Side-chain chemistry at a nanobody interface with a DUF2218 protein

How does a binder hold a surface that is greasy, charged and polar within a short stretch of chain? That was the problem posed by this site on a DUF2218 domain-containing protein from Parapedobacter. A helix offered leucines and a lysine, a loop offered a tyrosine and glutamates, and a strand offered backbone groups for hydrogen bonding.

The target sequence was: MKKSISIIQTQAASSYIGKLCRHFRHKTEATYTPTTGRAIFPFGTCEMIAKPDQLVFDITASNAEDIEKIKGVLVRHLLKFSYKEELIIEWQDDMASSTD

The starting binder, a nanobody of 126 residues, was: QVQLVESGGGLVQPGGSLRLSCAASGFSFSSYISYAMGWFRQAPGQGLEAVAAISSDGDDIYYADSVKGRFTISRDNSKNTLYLQMNSLRAEDTAVYYCAANALEEGPVSRIRPYWGQGTLVTVSS

The two are predicted to dock like this:
């Protein structure tokens, strides 16, 4: 299994989790609370955590190509909801050295 | 440099129609793999309300419940222009309307960067 994590600076993390999960559950399994979210895609999963000043994405998939797919899905959907602020998204793909 | 310029606002009677345009420069619809564009409005003394949005591939369109069935968002990629067709206008549609874009800049770190126009006033009054 491959993993990747992104920590995004924002004070609107809970709002983004809600918007993302409400959007995703039209097409796949997605659940959320005010501080957490979980989306299950055919190609992997994303766990989401809202902290007061951070949005955390923790994604898991079978291979690197599917990891990149999930990254794309998350970023494209943030494009629809993040008009009021600039977001800087960096991924840490720490599982590439430990699982291959 | 990215600029968004709205036009087409003005005074119109209730039940009338108006078409807003948003010309993009420094930002080509064909230059980004991923982006979204939308219309927002702000009535006097109110917060900013999302009105309609459209994704770069055109497959994902959003409308606020208050405008659904009356407003249509569209774009013309060859002209780098976003449109909002507003029909059956009501007094409560009176607001400054803003065009906005959210573009993904890819690199070693991905950035989602919003751009906003200056707004165009729409007044719906007898």
């Amino acid at each position: 299994m491959k993993k990747s994590i992104s920590i995004i600076q924002t004070q609107a993390a809970s709002s983004y989790i809600g918007k993302l999960c409400r959007h995703f559950r039209h097409k796949t399994e997605a659940t959320y609370t005010p501080t957490t979210g979980r989306a299950i895609f055919p190609f992997g999963t994303c766990e989401m955590i809202a902290k007061p000043d951070q949005l955390v994405f923790d994604i898991t998939a079978s291979n690197a190509e599917d990891i990149e797919k999930i990254k794309g899905v998350l970023v494209r959907h943030l494009l629809k909801f993040s008009y009021k602020e600039e977001l800087i998204i960096e991924w840490q793909d720490d599982m590439a050295s430990s699982t291959d | 440099q990215v600029q968004l310029v709205e036009s087409g606002g003005g005074l119109v009677q209730p039940g009338g129609s108006l078409r807003l345009s948003c010309a993009a420069s420094g930002f080509s619809f064909s230059s980004y793999i991923s982006y979204a564009m939308g219309w927002f409005r702000q009535a006097p003394g109110q917060g900013l309300e999302a009105v309609a949005a459209i994704s770069s591939d055109g497959d994902d369109i959003y409308y606020a419940d208050s405008v659904k069935g009356r407003f249509t968002i569209s774009r013309d990629n060859s002209k780098n222009t976003l449109y909002l067709q507003m029909n059956s206008l009501r007094a409560e549609d009176t607001a400054v309307y803003y065009c906005a874009a959210n573009a993904l800049e890819e690199g070693p770190v991905s950035r989602i960067r919003p751009y906003w126009g200056q707004g165009t006033l729409v007044t719906v009054s007898s």

Every structure and every effect on binding came from computational prediction, and none was measured. Residues were numbered sequentially along each chain, not by an antibody scheme.

In the starting model, the binder's third complementarity-determining region, CDR3, lay across the target's helix at L79, its loop from S82 to E86 and its strand from L87 to I89. CDR1, CDR2 and the framework added further contacts. Each trial made a substitution in the parent sequence, meaning the best design up to that point, and was compared with it.

Trial 1. The predicted effect of N102R, in CDR3, was highly unfavorable for binding. The asparagine had rested against the target's L79 and Y83, hydrogen-bonding to the L79 backbone and to S82. With arginine, the model found no reliable placement for the binder. The long, charged side chain probably could not fit where the small amide had sat, and the parent sequence was kept.

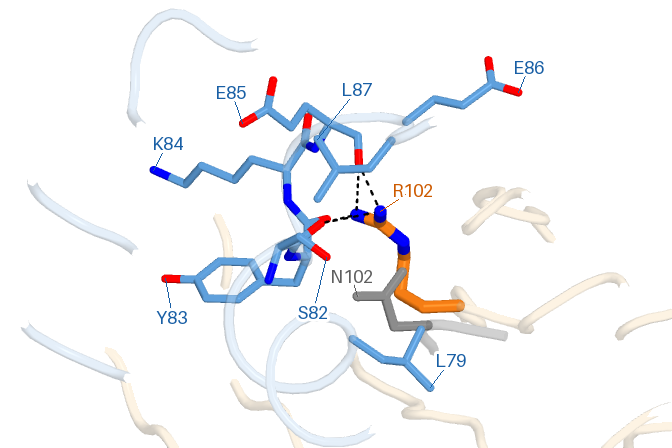
N102R, with the old side chain in gray, the new one in orange, and target residues including L79, S82 and Y83 in blue. Dashes in these pictures mark polar contacts in a single prediction; the text follows the consensus of the predictions, so the two can differ.

Trial 2. Given P114H, near the end of CDR3, the model expected diminished binding. The compact proline had lain against the target's Y83, E85 and E86, whereas the histidine variant could not be positioned with confidence. Extra bulk or the loss of proline's backbone restraint may have been responsible. Proline stayed.

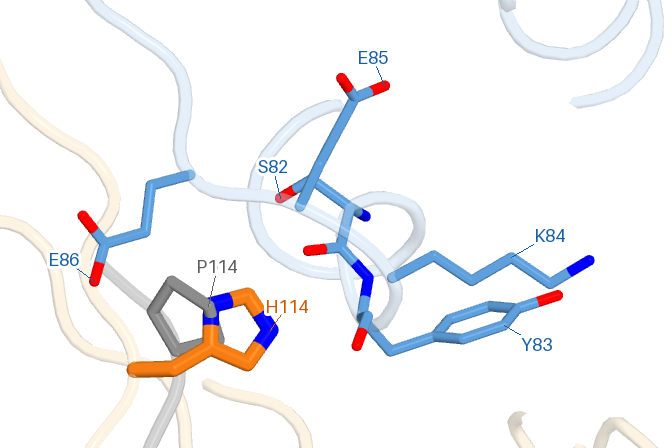
P114H beside the target loop from S82 to E86.

Trial 3. Owing to V109G, in CDR3, the modelled complex weakened greatly. Valine had leaned on the target's E90, and without it the binding arrangement became uncertain. Glycine both removes a side chain and frees the backbone, and either could have unsettled this part of the loop. It was not adopted.

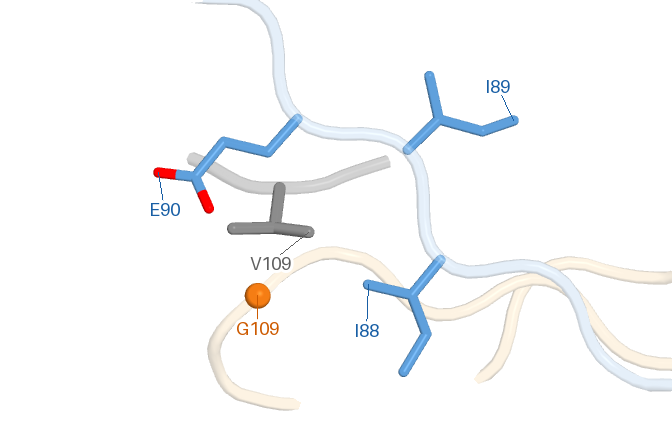
V109G, laid onto the parent's pose, with target residues I88, I89 and E90.

Trial 4. Carrying N102I, the nanobody was predicted to be a far weaker binder than the parent sequence, which was retained. No trustworthy complex emerged. Isoleucine is uncharged, so charge alone could not explain the difficulty at this position. Its branched hydrocarbon may have fitted poorly, and it could not replace the side-chain hydrogen bonding to the target's L79 backbone and S82.

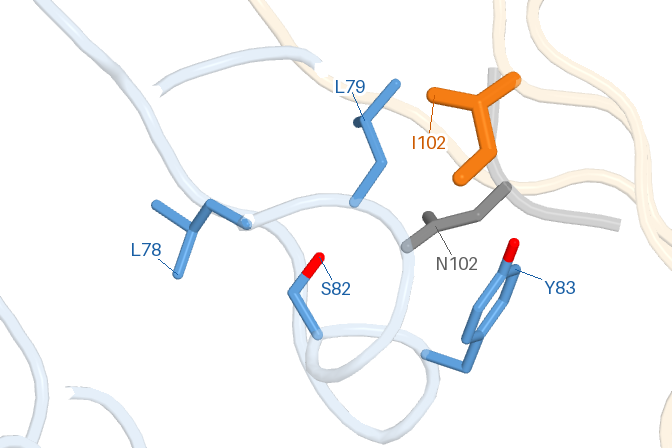
N102I among target residues L78, L79, S82 and Y83.

Trial 5. When edited by V109I, the binder was expected to hold the target about as strongly as before. Isoleucine met the target's E90 just as valine had. Both are branched hydrocarbons, and the extra carbon apparently added nothing useful, so valine remained.

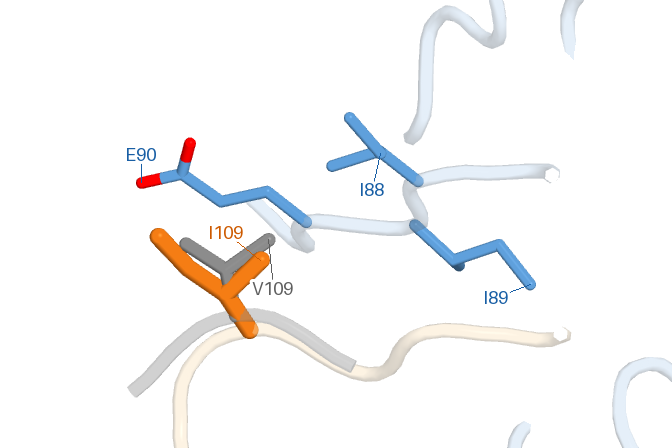
V109I next to target residues I88, I89 and E90.

Trial 6. For A36N, in CDR1, the computed effect on binding was highly favorable. Alanine had offered a nonpolar contact with the target's L79, while the asparagine residue hydrogen-bonded through its own backbone to the target's Y83. Alanine has the same backbone groups, so the new side chain may have helped indirectly, by settling CDR1 where that bond could form. A36N entered the parent sequence.

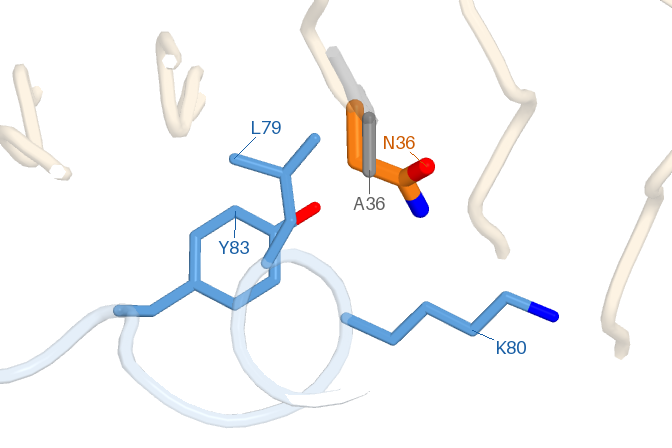
A36N with target residues L79, K80 and Y83.

Trial 7. Given V109G, now alongside N36, the model expected reduced binding. This time the complex could be interpreted: glycine only grazed the target's I89 and E90, where valine had pressed against E90. That suggested a role for some side-chain bulk at this edge of the interface, and valine was kept.

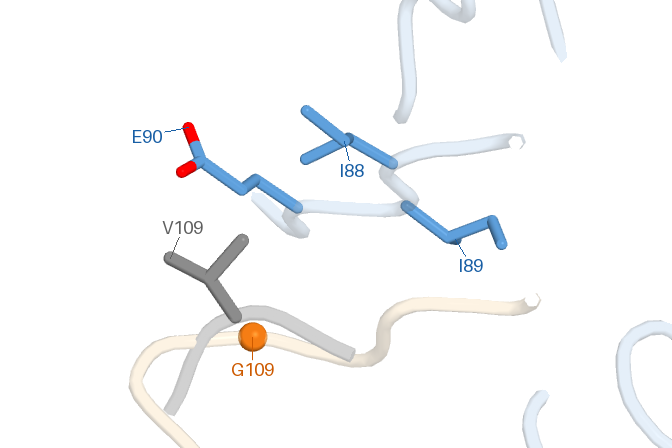
V109G near target residues I88, I89 and E90.

Trial 8. With R113K, in CDR3, the predicted complex stayed about as stable as before. Arginine had both lain against the target's E86 and formed a salt bridge with it. Lysine kept the contact and the positive charge without the bridge, which suggested that this particular ion pair was dispensable. The parent sequence did not change.

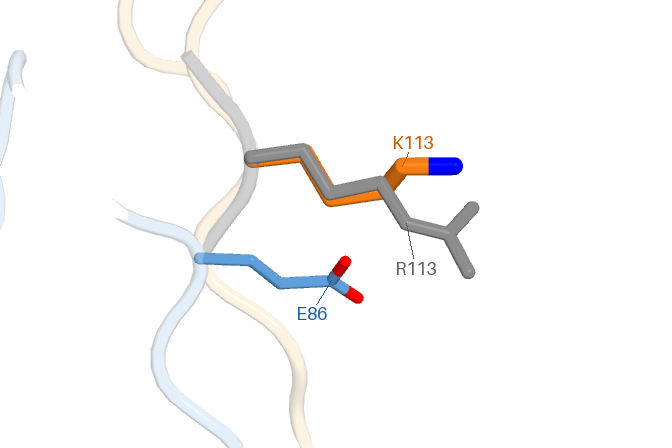
R113K beside target residue E86.

Trial 9. Carrying N102H, the design was computed to bind far more weakly than the parent sequence and was set aside. The asparagine's contacts with the target's L79, S82 and Y83 gave way to an unresolved binding mode. Histidine can form hydrogen bonds, so polarity alone seemed insufficient, and the ring was probably too large or the wrong shape.

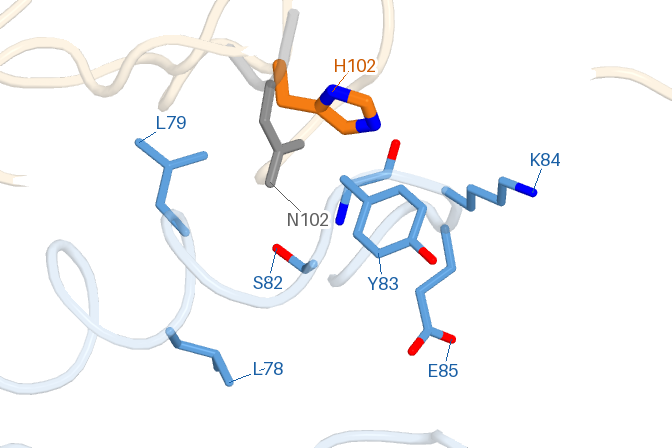
N102H among target residues including L79, S82 and Y83.

Trial 10. Once edited by P114R, the binder was predicted to bind much less strongly. Arginine still touched the target's E85 and E86, and it hydrogen-bonded to the Y83 and K84 backbones and, through its own backbone, to E86. Elsewhere, the binder's A53 and Y62 gained contact with Y83, and its D57 formed a salt bridge with the target's K80. However, the binder's N36, F40 and A100 lost their interactions with Y83. The new contacts apparently could not compensate for disturbing the fit around that tyrosine, and proline stayed.

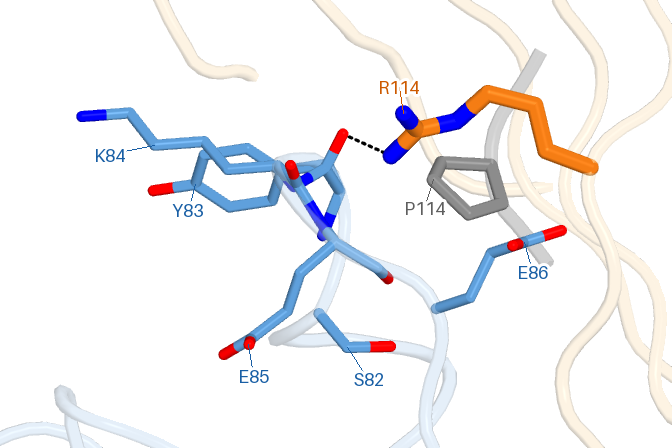
P114R with the target loop from S82 to E86.

Trial 11. The modelled effect of N102S was favorable for binding. Serine reproduced the asparagine's hydrogen bonds to the target's L79 backbone and S82, and it still nestled against L79 and Y83. The contacts alone therefore did not explain the gain, although a smaller polar group may have made the same bonds with less crowding. N102S joined A36N in the parent sequence.

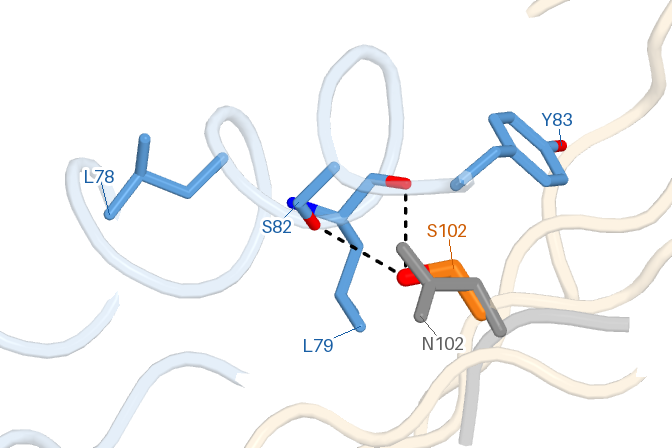
N102S among target residues L78, L79, S82 and Y83.

Trial 12. Given A103I, at the next CDR3 position, the model expected improved binding. Both alanine and isoleucine merely brushed the target's L79, so no new contact accounted for the result. The branched side chain might have steadied the loop. A103I was carried forward.

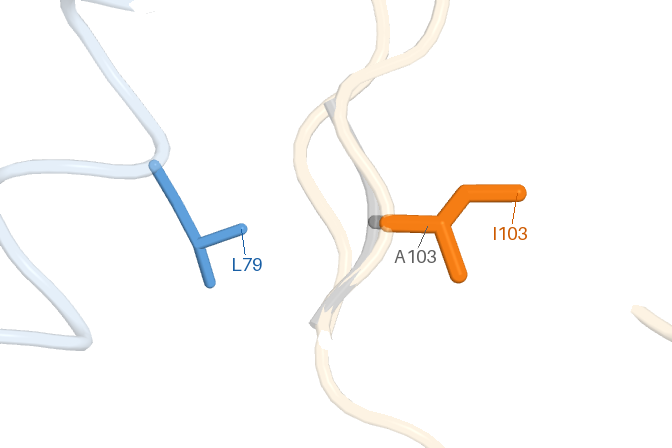
A103I near target residue L79.

Trial 13. Owing to P114Y, the predicted complex weakened sharply. Tyrosine spread across the target loop from Y83 to E86 and hydrogen-bonded to the K84 backbone. By this stage, however, the parent held the target's Y83 through hydrogen bonds from the N36 side chain and the N36 and M37 backbones, and all were lost. A large residue at 114 again seemed to disrupt the hold of CDR1, and it was not kept.

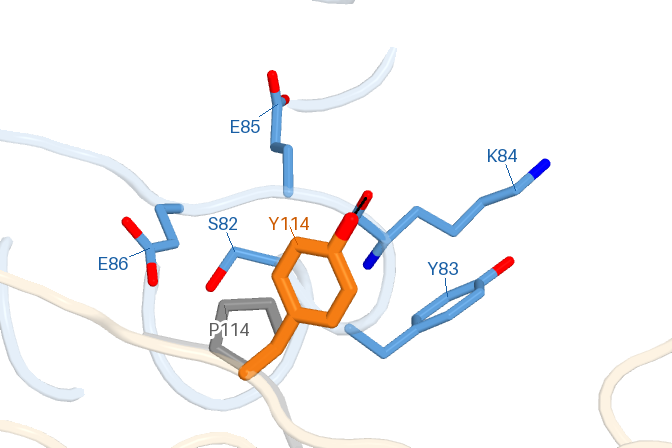
P114Y against the target loop from S82 to E86.

Trial 14. Carrying A100S, at the base of CDR3, the nanobody was expected to be a weaker binder than the parent sequence. Alanine had sat against the target's Y83, but serine made no lasting target contact, and the hydrogen bonds from the binder's N36 and M37 to Y83 disappeared. Even an added hydroxyl appeared to disturb the packing around that ring. Alanine remained.

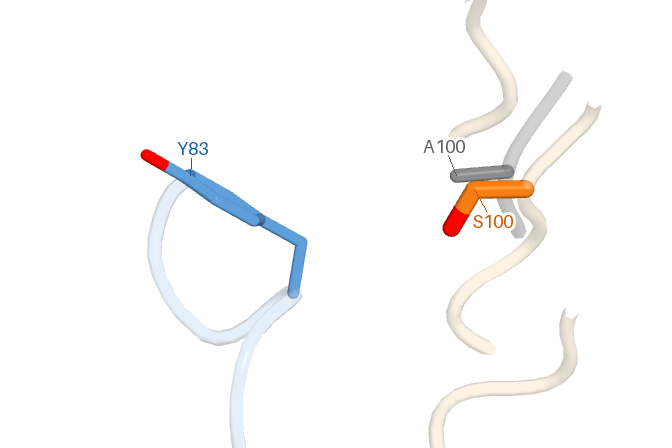
A100S beside target residue Y83.

Trial 15. When edited by S34T, in CDR1, the binder was computed to bind about as strongly as before. Serine and threonine each only skimmed the target's L79, so the added methyl group probably had little to engage. The parent sequence stood.

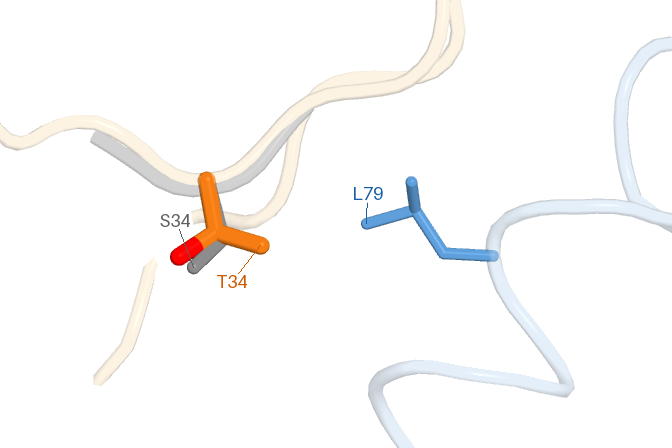
S34T near target residue L79.

Trial 16. For A53F, in CDR2, the predicted effect on binding was roughly neutral. Alanine had scarcely reached the target's Y83, whereas phenylalanine settled against it. There was evidently room for the ring, but the contacts did not show why the extra packing brought no benefit. The substitution was not carried forward.

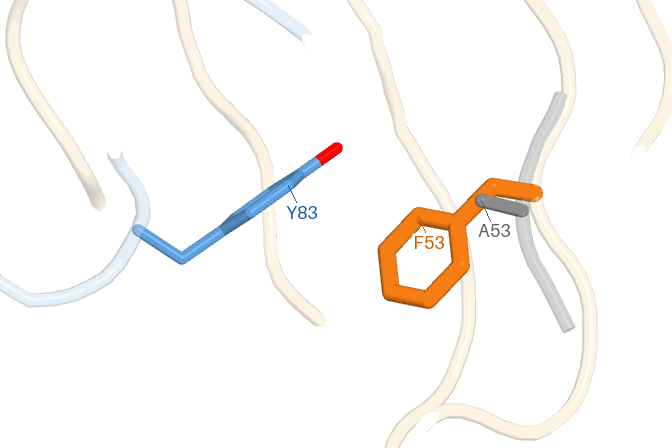
A53F with target residue Y83.

Trial 17. Given R111W, in CDR3, the model expected greatly diminished binding. Arginine had formed a salt bridge with the target's E86 while lying along I88, and the tryptophan variant had no dependable bound orientation. A rigid, neutral ring probably could not replace that combination of reach and charge, though lost charge and added bulk were not tested separately. Arginine was retained.

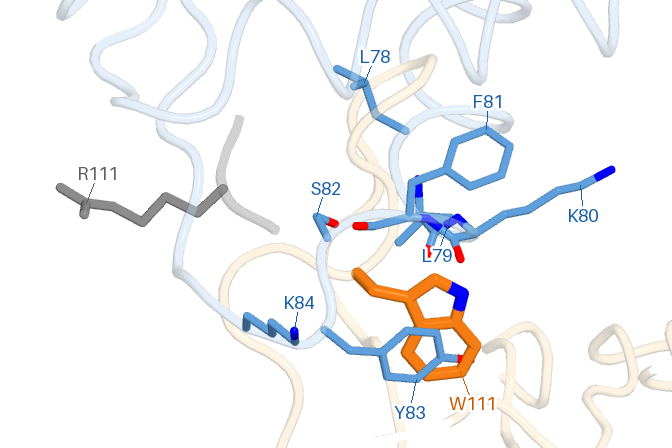
R111W, laid onto the parent's pose, with target residues L78 through K84.

Trial 18. With S110N, in CDR3, the modelled complex held about as well as before. The hydrogen bond to the target's I89 ran from backbone to backbone and survived the change of side chain, which likely explained the tolerance. The binder's L104 lost contact with the target's L79 at no evident net cost. The parent sequence was unchanged.

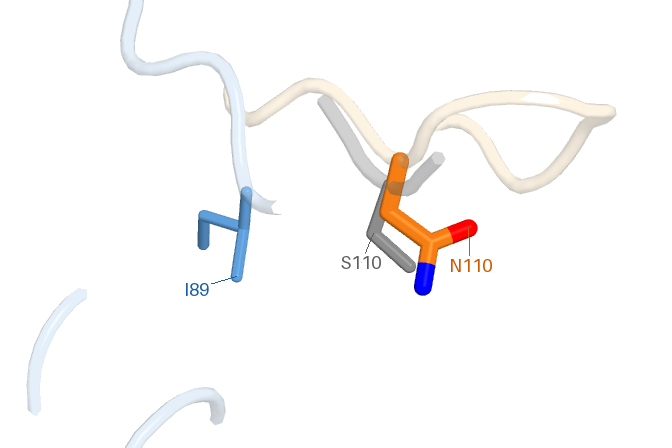
S110N beside target residue I89.

The best design overall was A36N+N102S+A103I, which had a confidently modelled interface and was predicted to bind far better than the start.

Its sequence was: QVQLVESGGGLVQPGGSLRLSCAASGFSFSSYISYNMGWFRQAPGQGLEAVAAISSDGDDIYYADSVKGRFTISRDNSKNTLYLQMNSLRAEDTAVYYCAASILEEGPVSRIRPYWGQGTLVTVSS

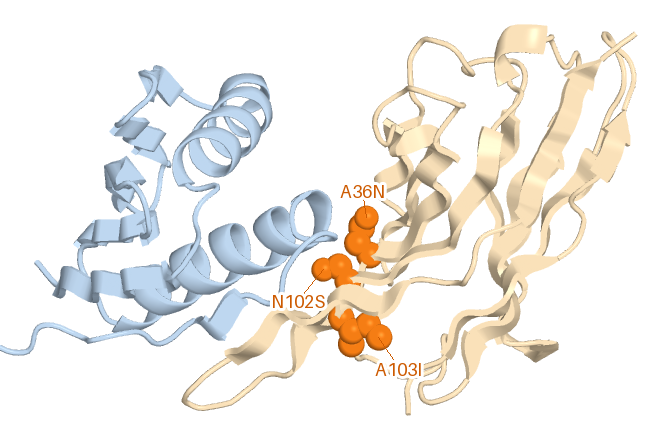
The final complex, with the target in pale blue, the binder in pale orange and the side chains of A36N+N102S+A103I as orange spheres.

So what did this target want from a binder? Above all, the predictions favored a close fit around its Y83. The binder supplied hydrogen bonds from N36 and the M37 backbone, with packing from F40, A100, P114 and W116. Position 102 called for a small polar side chain that could bond to the target's L79 backbone and S82, with serine preferred to asparagine. Isoleucine was favored over alanine at 103, for reasons that remained unclear.

Along the target's strand, the favored design paired backbones through S110 and I112, with a branched hydrocarbon at 109 and an arginine at 111 to meet the target's E86 and I88. Against the helix, the binder's L104 and I112 covered nonpolar residues and its D60 paired with the target's K80, although those positions were never varied. Binder positions 34, 53, 110 and 113 tolerated the substitutions tried without gain.

The predictions argued against bulky or nonpolar residues at 102, serine at 100, glycine at 109, tryptophan at 111 and large replacements for proline at 114. They favored preserving the fit around the target's Y83 over adding contacts at its expense.